Mutating an antibody Fv against the dystonin calponin-homology domain

The target is the calponin-homology domain of human dystonin: KVQKKTFTKWINQHLMKVRKHVNDLYEDLRDGHNLISLLEVLSGDTLPREKGRMRFHRLQNVQIALDYLKRRQVKLVNIRNDDITDGNPKLTLGLIWTIILHFQ

The starting Fv, with heavy (H:) and light (L:) chains each numbered sequentially: VH: QVQLVQSGAEVKKPGSSVKVSCKASGYTFSNGFMSWVRQAPGQGLEYLGIILPGIDAANYNEKFKGRVTITADKSTSTAYMELSSLRSEDTAVYYCAREKPSKTSGIYHMDVWGQGTMVTVSS VL: DVVMTQSPLSLPVTLGQPASISCRSSQSLVDSEGNILLYWFQQRPGQSPRRLIYEVSNRDSGVPDRFSGSGSGTDFTLKISRVEAEDVGVYYCMQGRELPDTFGQGTKLEIK

In silico complex, binder last:
Amino acid sequence: KVQKKTFTKWINQHLMKVRKHVNDLYEDLRDGHNLISLLEVLSGDTLPREKGRMRFHRLQNVQIALDYLKRRQVKLVNIRNDDITDGNPKLTLGLIWTIILHFQ
Amino acid sequence: QVQLVQSGAEVKKPGSSVKVSCKASGYTFSNGFMSWVRQAPGQGLEYLGIILPGIDAANYNEKFKGRVTITADKSTSTAYMELSSLRSEDTAVYYCAREKPSKTSGIYHMDVWGQGTMVTVSS
Amino acid sequence: DVVMTQSPLSLPVTLGQPASISCRSSQSLVDSEGNILLYWFQQRPGQSPRRLIYEVSNRDSGVPDRFSGSGSGTDFTLKISRVEAEDVGVYYCMQGRELPDTFGQGTKLEIK
């Protein structure tokens, strides 16, 4: 609802710096590419990514993002890569809120 | 076909503001970025900023921070660029240029340009 | 900001002869996906810019195959194998790797 709209706007204000954007927050984070790009913009770091389009590749890209957050000492309670790849609304919002809190 | 049609030429006095429009057709306006670029007579191209109309989010070249405002009206598929506190150095042709949405970054960057709007600032 | 430097700034060419335009960026234009975000534009007299080449070497639809782009990292080249009268205009390179987008100074191509 309001959280989805607010988080989508916040993400897009960062992603536009690299010419990316999210139209549907729960669908457009499923393959992990926008999450990786978001973290790169927020941090200034470069992260690896898988180029394939199979479910395995999408799960790996999400995991790359989650692992990066763990390396930055971000606590990710009850959020797994398949939760994001399957488009779980509550867990996707929880992940984004956690990122917002860490990066401001 | 994809078209960007800009508003007509304007003559302005120093200290005033100008608002140039860019009406898009032939594609889904809200799904892609719109950039603004200007060109002073006999000079090169200078980037002003960009908007994502779907969420009304904009980013500006720091050189113009505080003087440029970029907006969009989704209902009319029209982007606007407003430049305030005009000086003679702002005399230029102002262009809009779009980026078609793509999963692959960069491929459709500035692929279609408007015809340009001449803005002349003189006393 | 990423600085884009073109050379030459003025390029007189005899009809039918090749032309070459150099563009250098102050930092790498390679993104995290391996794409190189370098673009070439042509501006004919009295017209809006027209994109010729995207991501270093890919010609846009309708661009003659006498136009080719090459380069890597920070050094890029636009070549015209045989210059024709319709090629008169100013050519710009541009980077899309970091906002703000930045352009080279332009290279004015003229028939001598």

All structures here, and all verdicts on whether a mutation strengthens, weakens or preserves binding, come from computation rather than measurement.

Trial 1. Problem: What happens when H:F33Q in CDR-H1 is combined with H:H109Y in CDR-H3? Solution: Predicted affinity decreases, and the starting design remains the baseline. In that design, H:Phe33 lies against the target's Met16, Arg19 and Lys20, while H:His109 touches and hydrogen-bonds to Arg19. The variant cannot be placed reliably. Losing the phenyl ring or crowding the arginine with tyrosine could each be responsible.

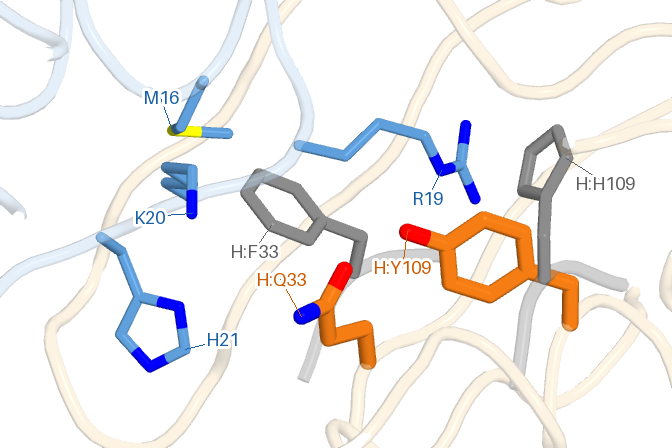
H:F33Q and H:H109Y, with old side chains gray, new ones orange, and target Met16, Arg19, Lys20 and His21 blue. These views use one predicted model apiece and draw its polar contacts as dashes; only those that persist from model to model count as bonds in the text.

Trial 2. Problem: How does the Fv fare with H:A57S in CDR-H2, L:E33A in CDR-L1, and L:P100T and L:D101S in CDR-L3? Solution: It is predicted to bind better, and all four mutations enter the baseline. H:Ser57 settles against target Met16 as H:Asn59 eases away. L:Ala33 gives up salt bridges to target Lys20 and Arg49 but keeps a backbone hydrogen bond to Lys51. At target Arg19, L:Ser101 replaces a salt bridge with a hydrogen bond, L:Thr100 makes faint contact, and L:Glu98 and L:Leu99 gain backbone hydrogen bonds. These gains may outweigh the lost charge pairs.

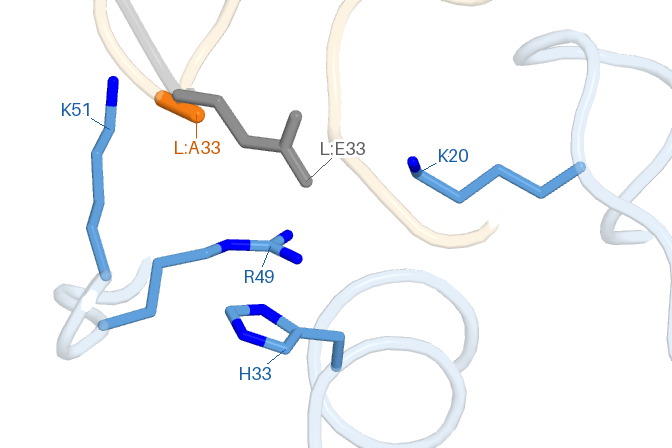
L:E33A with target Lys20, His33, Arg49 and Lys51.

Trial 3. Problem: What do three larger side chains do, H:S57M in CDR-H2 with H:E99Y and H:S105H in CDR-H3? Solution: They are computed to be strongly unfavorable, and no trustworthy complex emerges. In the baseline, H:Ser57 meets target Met16, H:Glu99 forms a salt bridge with Arg19, and H:Ser105 grazes Lys20. The added bulk may not fit, though no single mutation can be blamed.

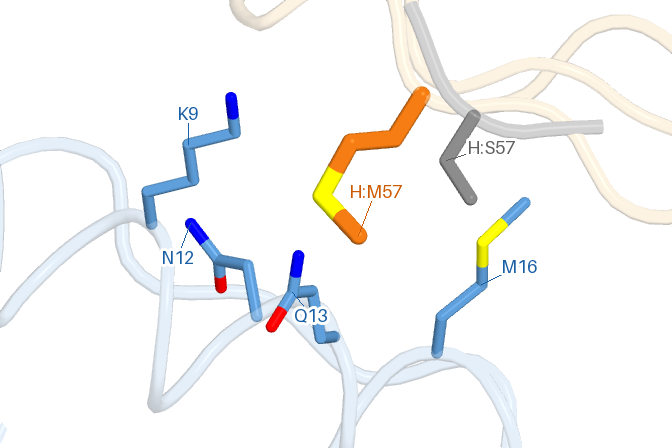
H:S57M with target Lys9, Asn12, Gln13 and Met16.

Trial 4. Problem: What about H:K103Y in CDR-H3 with L:L99E in CDR-L3? Solution: Predicted affinity decreases sharply. The baseline pairs H:Lys103 with target Asp28 and rests L:Leu99 on target Met16 and Arg19. Tyrosine cannot make that salt bridge, and glutamate is a poor partner for a nonpolar methionine. Both explanations are inferences, since the variant's placement is uncertain.

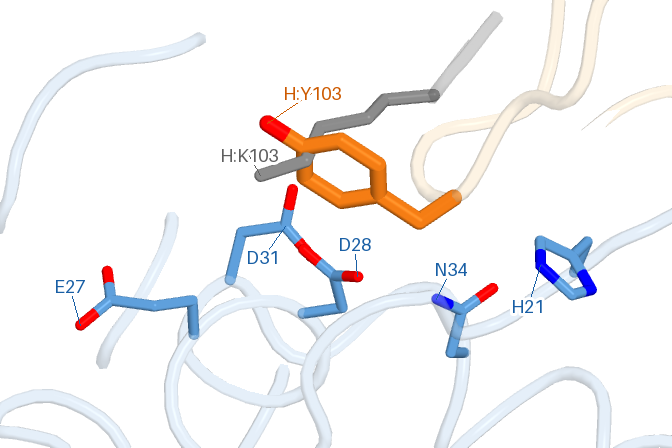
H:K103Y with target His21, Glu27, Asp28, Asp31 and Asn34.

Trial 5. Problem: What follows from H:S30N in CDR-H1 plus three glutamates, H:F33E, H:S105E and L:L99E? Solution: The set is predicted to be harmless but no improvement, so the baseline stays. The Fv, however, sits differently. H:Glu33 and L:Glu99 leave the target's Met16 and Arg19: the first hydrogen-bonds to target His57, and the second meets target Met54 and pairs with Arg58. H:Asn30 and H:Glu105 lose their predecessors' faint contacts. A similar result in another pose does not show that the original site accepts these charges.

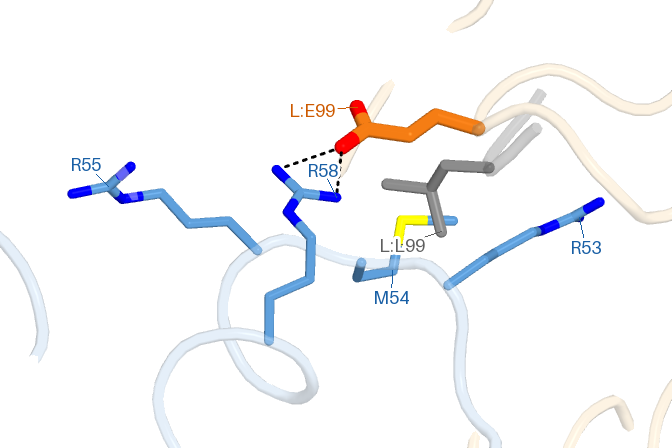
L:L99E with target Arg53, Met54, Arg55 and Arg58, the old binder overlaid on the new pose.

Trial 6. Problem: Within CDR-H3, what if H:E99T removes one glutamate and H:I107E adds another? Solution: The pair is predicted to be helpful and is carried forward. The local contacts do not explain why. H:Thr99 only brushes target Arg19, where glutamate makes a salt bridge, and H:Glu107 loses the isoleucine's slight contact with Arg19 and Lys20. Elsewhere, H:Lys103 gains a salt bridge to target Asp31, a possible compensation, while H:Asn31 loses a backbone hydrogen bond to target His21.

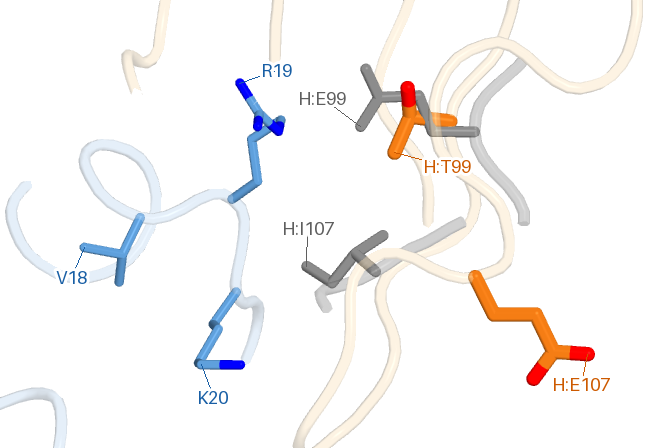
H:E99T and H:I107E with target Val18, Arg19 and Lys20.

Trial 7. Problem: In the same loop, how do H:P101E and the reversion H:E107I fare? Solution: The variant is predicted to bind far worse and has no dependable pose. The baseline's H:Pro101 leans on target Lys20 and His21, whereas H:Glu107 has no lasting partner. Proline restricts the backbone, so replacing it may loosen the loop, but its effect is not separated from the reversion.

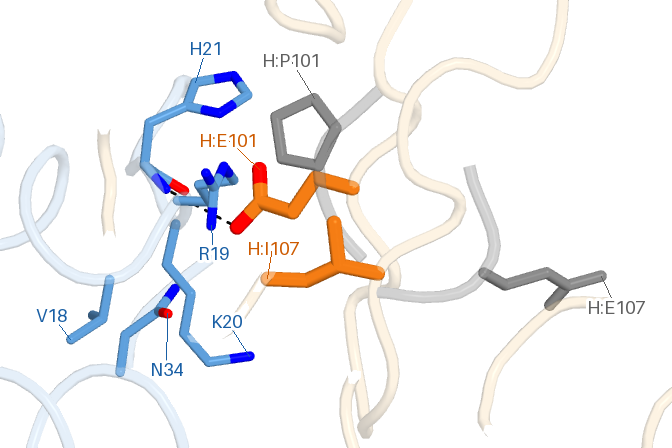
H:P101E and H:E107I with target Val18, Arg19, Lys20, His21 and Asn34.

Trial 8. Problem: What is the effect of H:N59H in CDR-H2 together with H:P101S? Solution: It is computed to be unfavorable. H:His59 loses the asparagine's marginal contact with target Met16. H:Ser101 merely skims target Arg19 and His21, where proline sits against Lys20 and His21. The smaller, more flexible serine plausibly fills this spot less well.

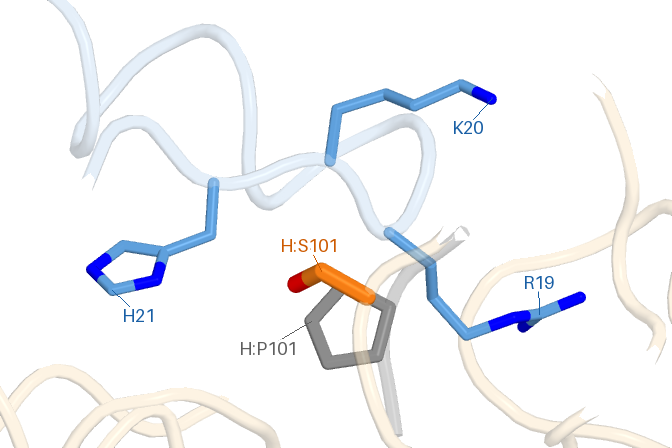
H:P101S with target Arg19, Lys20 and His21.

Trial 9. Problem: What comes of H:F33E and CDR-H2's H:L52G, joined by L:A33Q and L:N35E in CDR-L1? Solution: Together they are predicted to be very harmful, and the binding mode is unresolved. In the baseline, H:Phe33 and H:Leu52 between them cover target Met16, Arg19, Lys20 and His21. L:Ala33 has a backbone hydrogen bond to target Lys51, which L:Asn35 just reaches. Removing both hydrophobic side chains from around the methionine is a plausible cause.

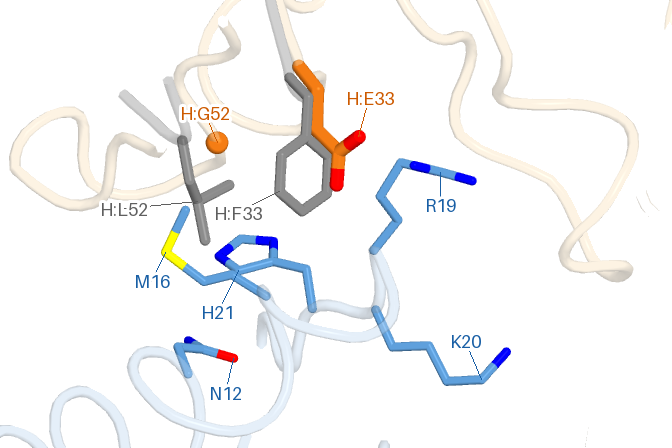
H:F33E and H:L52G with target Asn12, Met16, Arg19, Lys20 and His21, the variant overlaid on the earlier pose.

Trial 10. Problem: How does H:P101E behave when its partner is L:R97K in CDR-L3? Solution: Predicted affinity decreases. H:Glu101 keeps the contacts with target Lys20 and His21 and even adds hydrogen bonds to His21. Meanwhile, L:Lys97 loses a weak contact with target Arg19, and H:Ile55 leaves target Lys9. The new bonds may not repay these losses, the loss of proline's rigidity, or the cost of stripping water from a carboxylate.

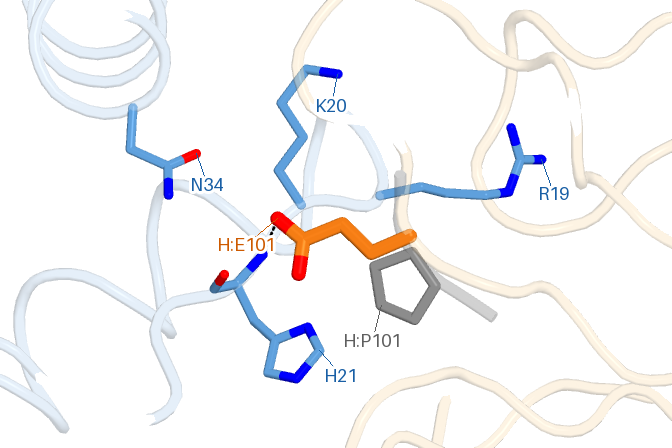
H:P101E with target Arg19, Lys20, His21 and Asn34.

Trial 11. Problem: Near the end of CDR-H3, what do H:H109N and H:M110S do? Solution: They are computed to be highly unfavorable, leaving no reliable structure to inspect. In the baseline, H:His109 rests against target Arg19, and H:Met110 has no steady contact with the target. Smaller polar residues could weaken both the direct contact and the loop's internal support.

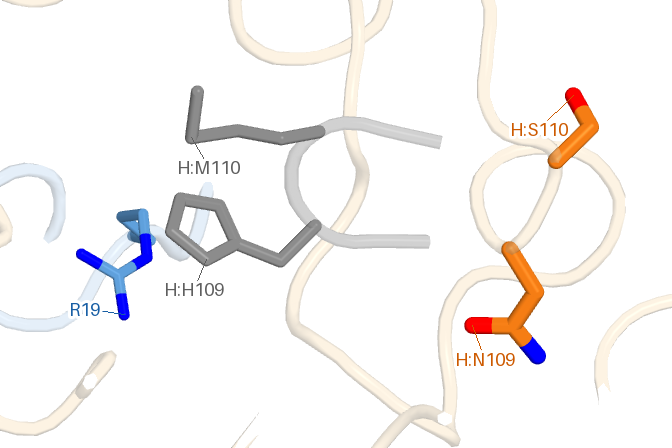
H:H109N and H:M110S with target Arg19, the variant overlaid on the earlier pose.

Trial 12. Problem: What happens when the reversions H:T99E and H:E107I accompany H:M110I? Solution: Predicted affinity increases greatly, and this becomes the baseline. H:Glu99 regains its salt bridge to target Arg19, and H:Ile107 lies against Arg19 and Lys20. The framework's H:Tyr47 hydrogen-bonds to that arginine, and H:Tyr108 adds backbone hydrogen bonds to it. In exchange, H:Pro101 leaves target His21, and H:Ser102 and H:Lys103 lose backbone bonds to target Lys20. Only H:M110I distinguishes this design from that of trial 2, so it earns the credit over that earlier baseline. Like methionine, the isoleucine has no steady target contact, which suggests that it acts by positioning CDR-H3.

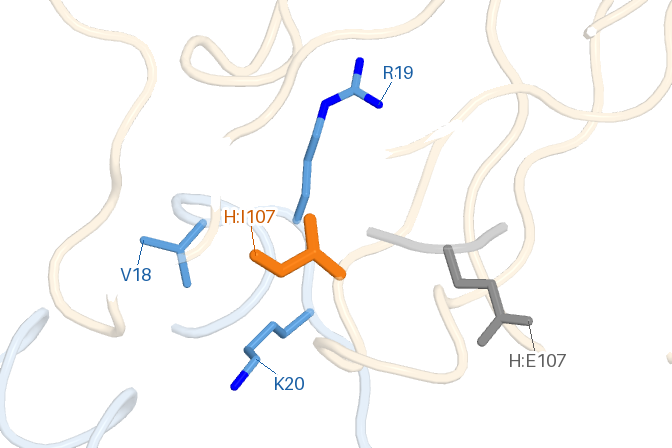
H:E107I with target Val18, Arg19 and Lys20, the old binder overlaid on the new pose.

Trial 13. Problem: What results from H:E99D with the reversions H:S57A and L:S101D? Solution: This variant is predicted to bind worse, which the contacts explain poorly. H:Ala57 still meets target Met16. At target Arg19, H:Asp99 keeps the salt bridge, L:Asp101 turns a hydrogen bond into another, and H:His109 gains contact. The visible loss is L:Leu99's contact with target Met16. More negative charge around the arginine does not guarantee higher predicted affinity.

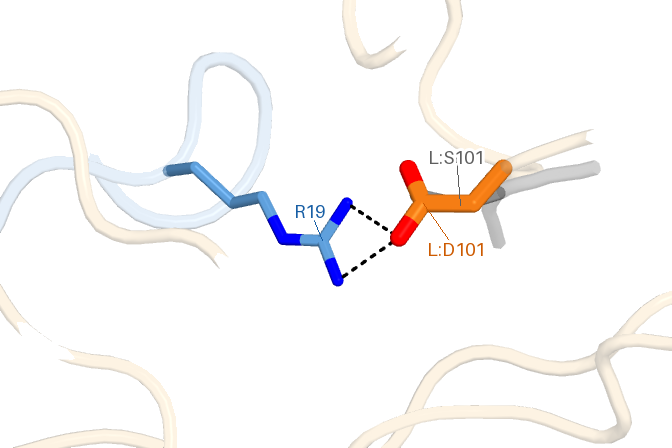
L:S101D with target Arg19.

Trial 14. Problem: How about H:F33T, with H:Y108E in CDR-H3 and L:G96E in CDR-L3? Solution: The combination is predicted to be very harmful. H:Thr33 and H:Glu108 both hydrogen-bond to target His21, and L:Glu96 forms a salt bridge with Arg19, which glycine hardly reaches. But the broad aromatic contacts with target Met16, Lys20 and His21 disappear, although H:Glu108 still holds Arg19. H:Tyr47, H:Ile55 and H:Ser57 also lose contacts, while H:Asn31 and L:Leu99 gain some. Polar bonds seem a poor substitute for the two rings.

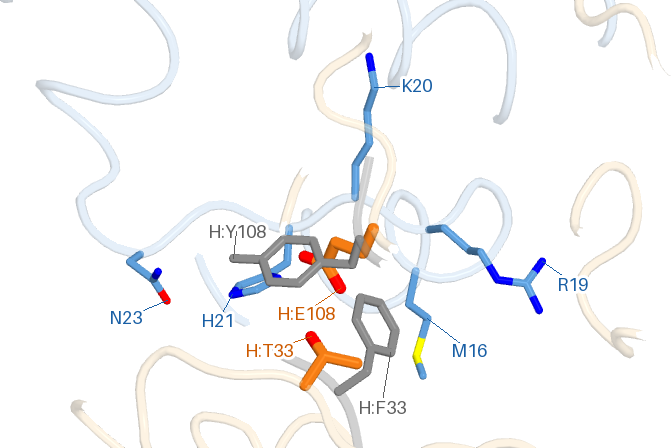
H:Y108E and H:F33T with target Met16, Arg19, Lys20, His21 and Asn23.

Trial 15. Problem: What if the charge shifts toward positive, through H:E99Q and CDR-L3's L:E98Q and L:S101R? Solution: Predicted affinity decreases steeply, and no convincing pose is found. All three baseline residues face target Arg19: H:Glu99 through a salt bridge, L:Ser101 through a hydrogen bond, and L:Glu98 only lightly. Removing two acids while adding a bulky cation probably repels or crowds that arginine.

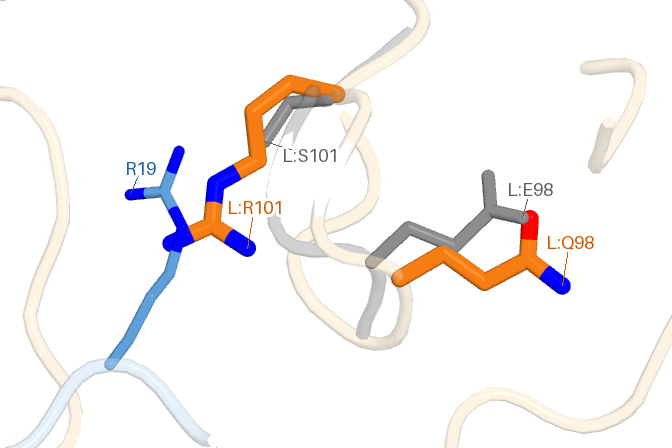
L:S101R and L:E98Q with target Arg19, the variant overlaid on the earlier pose.

Trial 16. Problem: How does H:E99T fare alongside H:Y108G? Solution: The variant is predicted to bind much worse, and its position on the target is uncertain. The mutations remove the acid paired with target Arg19 and the ring spanning Arg19, Lys20 and His21. Glycine's flexibility may also unsettle the backbone bonds to the arginine. Because H:E99T is tolerated in trial 6, suspicion falls on H:Y108G, though the surrounding loop differs.

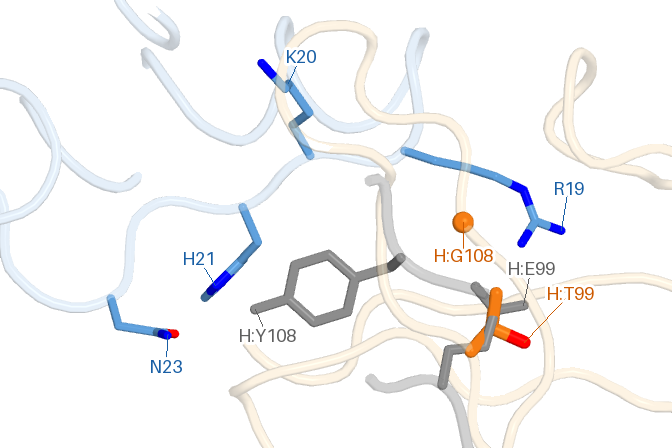
H:Y108G and H:E99T with target Arg19, Lys20, His21 and Asn23, the variant overlaid on the earlier pose.

The best design overall comes from trial 12. It carries H:A57S, H:M110I, L:E33A, L:P100T and L:D101S, has a confidently modelled interface, and is predicted to bind far better than the starting Fv.

Its sequence is: VH: QVQLVQSGAEVKKPGSSVKVSCKASGYTFSNGFMSWVRQAPGQGLEYLGIILPGIDSANYNEKFKGRVTITADKSTSTAYMELSSLRSEDTAVYYCAREKPSKTSGIYHIDVWGQGTMVTVSS VL: DVVMTQSPLSLPVTLGQPASISCRSSQSLVDSAGNILLYWFQQRPGQSPRRLIYEVSNRDSGVPDRFSGSGSGTDFTLKISRVEAEDVGVYYCMQGRELTSTFGQGTKLEIK

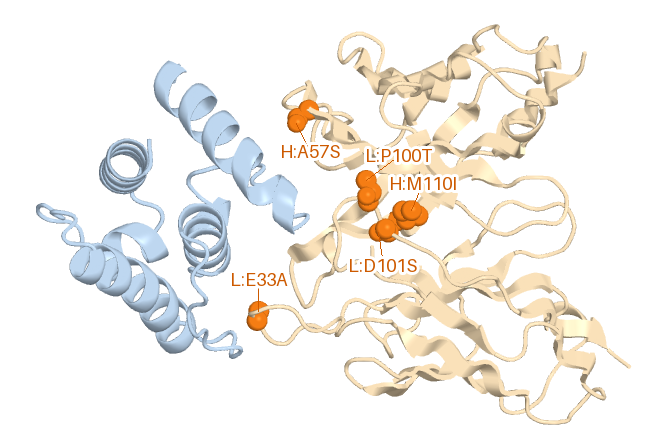
The final complex, with the target pale blue, the binder pale orange, and side chains that differ from the start as orange spheres.

What does this target want from a binder? The predictions favor surrounding its Arg19 with varied partners: glutamate at H:99 for a salt bridge, H:Tyr47 and L:Ser101 for hydrogen bonds, and backbone bonds involving H:Tyr108 and L:Leu99. Across the target's Met16, Arg19, Lys20 and His21, they favor aromatic rings at H:33 and H:108, aliphatic side chains at H:52, H:107 and L:99, and a small residue at H:57. At the edges, H:Ile55 covers target Lys9, Asn12 and Gln13, while L:Ser32, L:Ala33 and L:Asn35 engage target Glu40, Arg49 and Lys51. Isoleucine at H:110 and proline at H:101 are also favored, probably for the shape they give CDR-H3.

The predictions disfavor combinations that trade the central hydrophobic residues for polar ones or glycine, or that bring positive charge near the target's Arg19, although most individual mutations remain untested alone. Extra salt bridges are no dependable gain, and the favored design keeps its polar bonds within close nonpolar packing.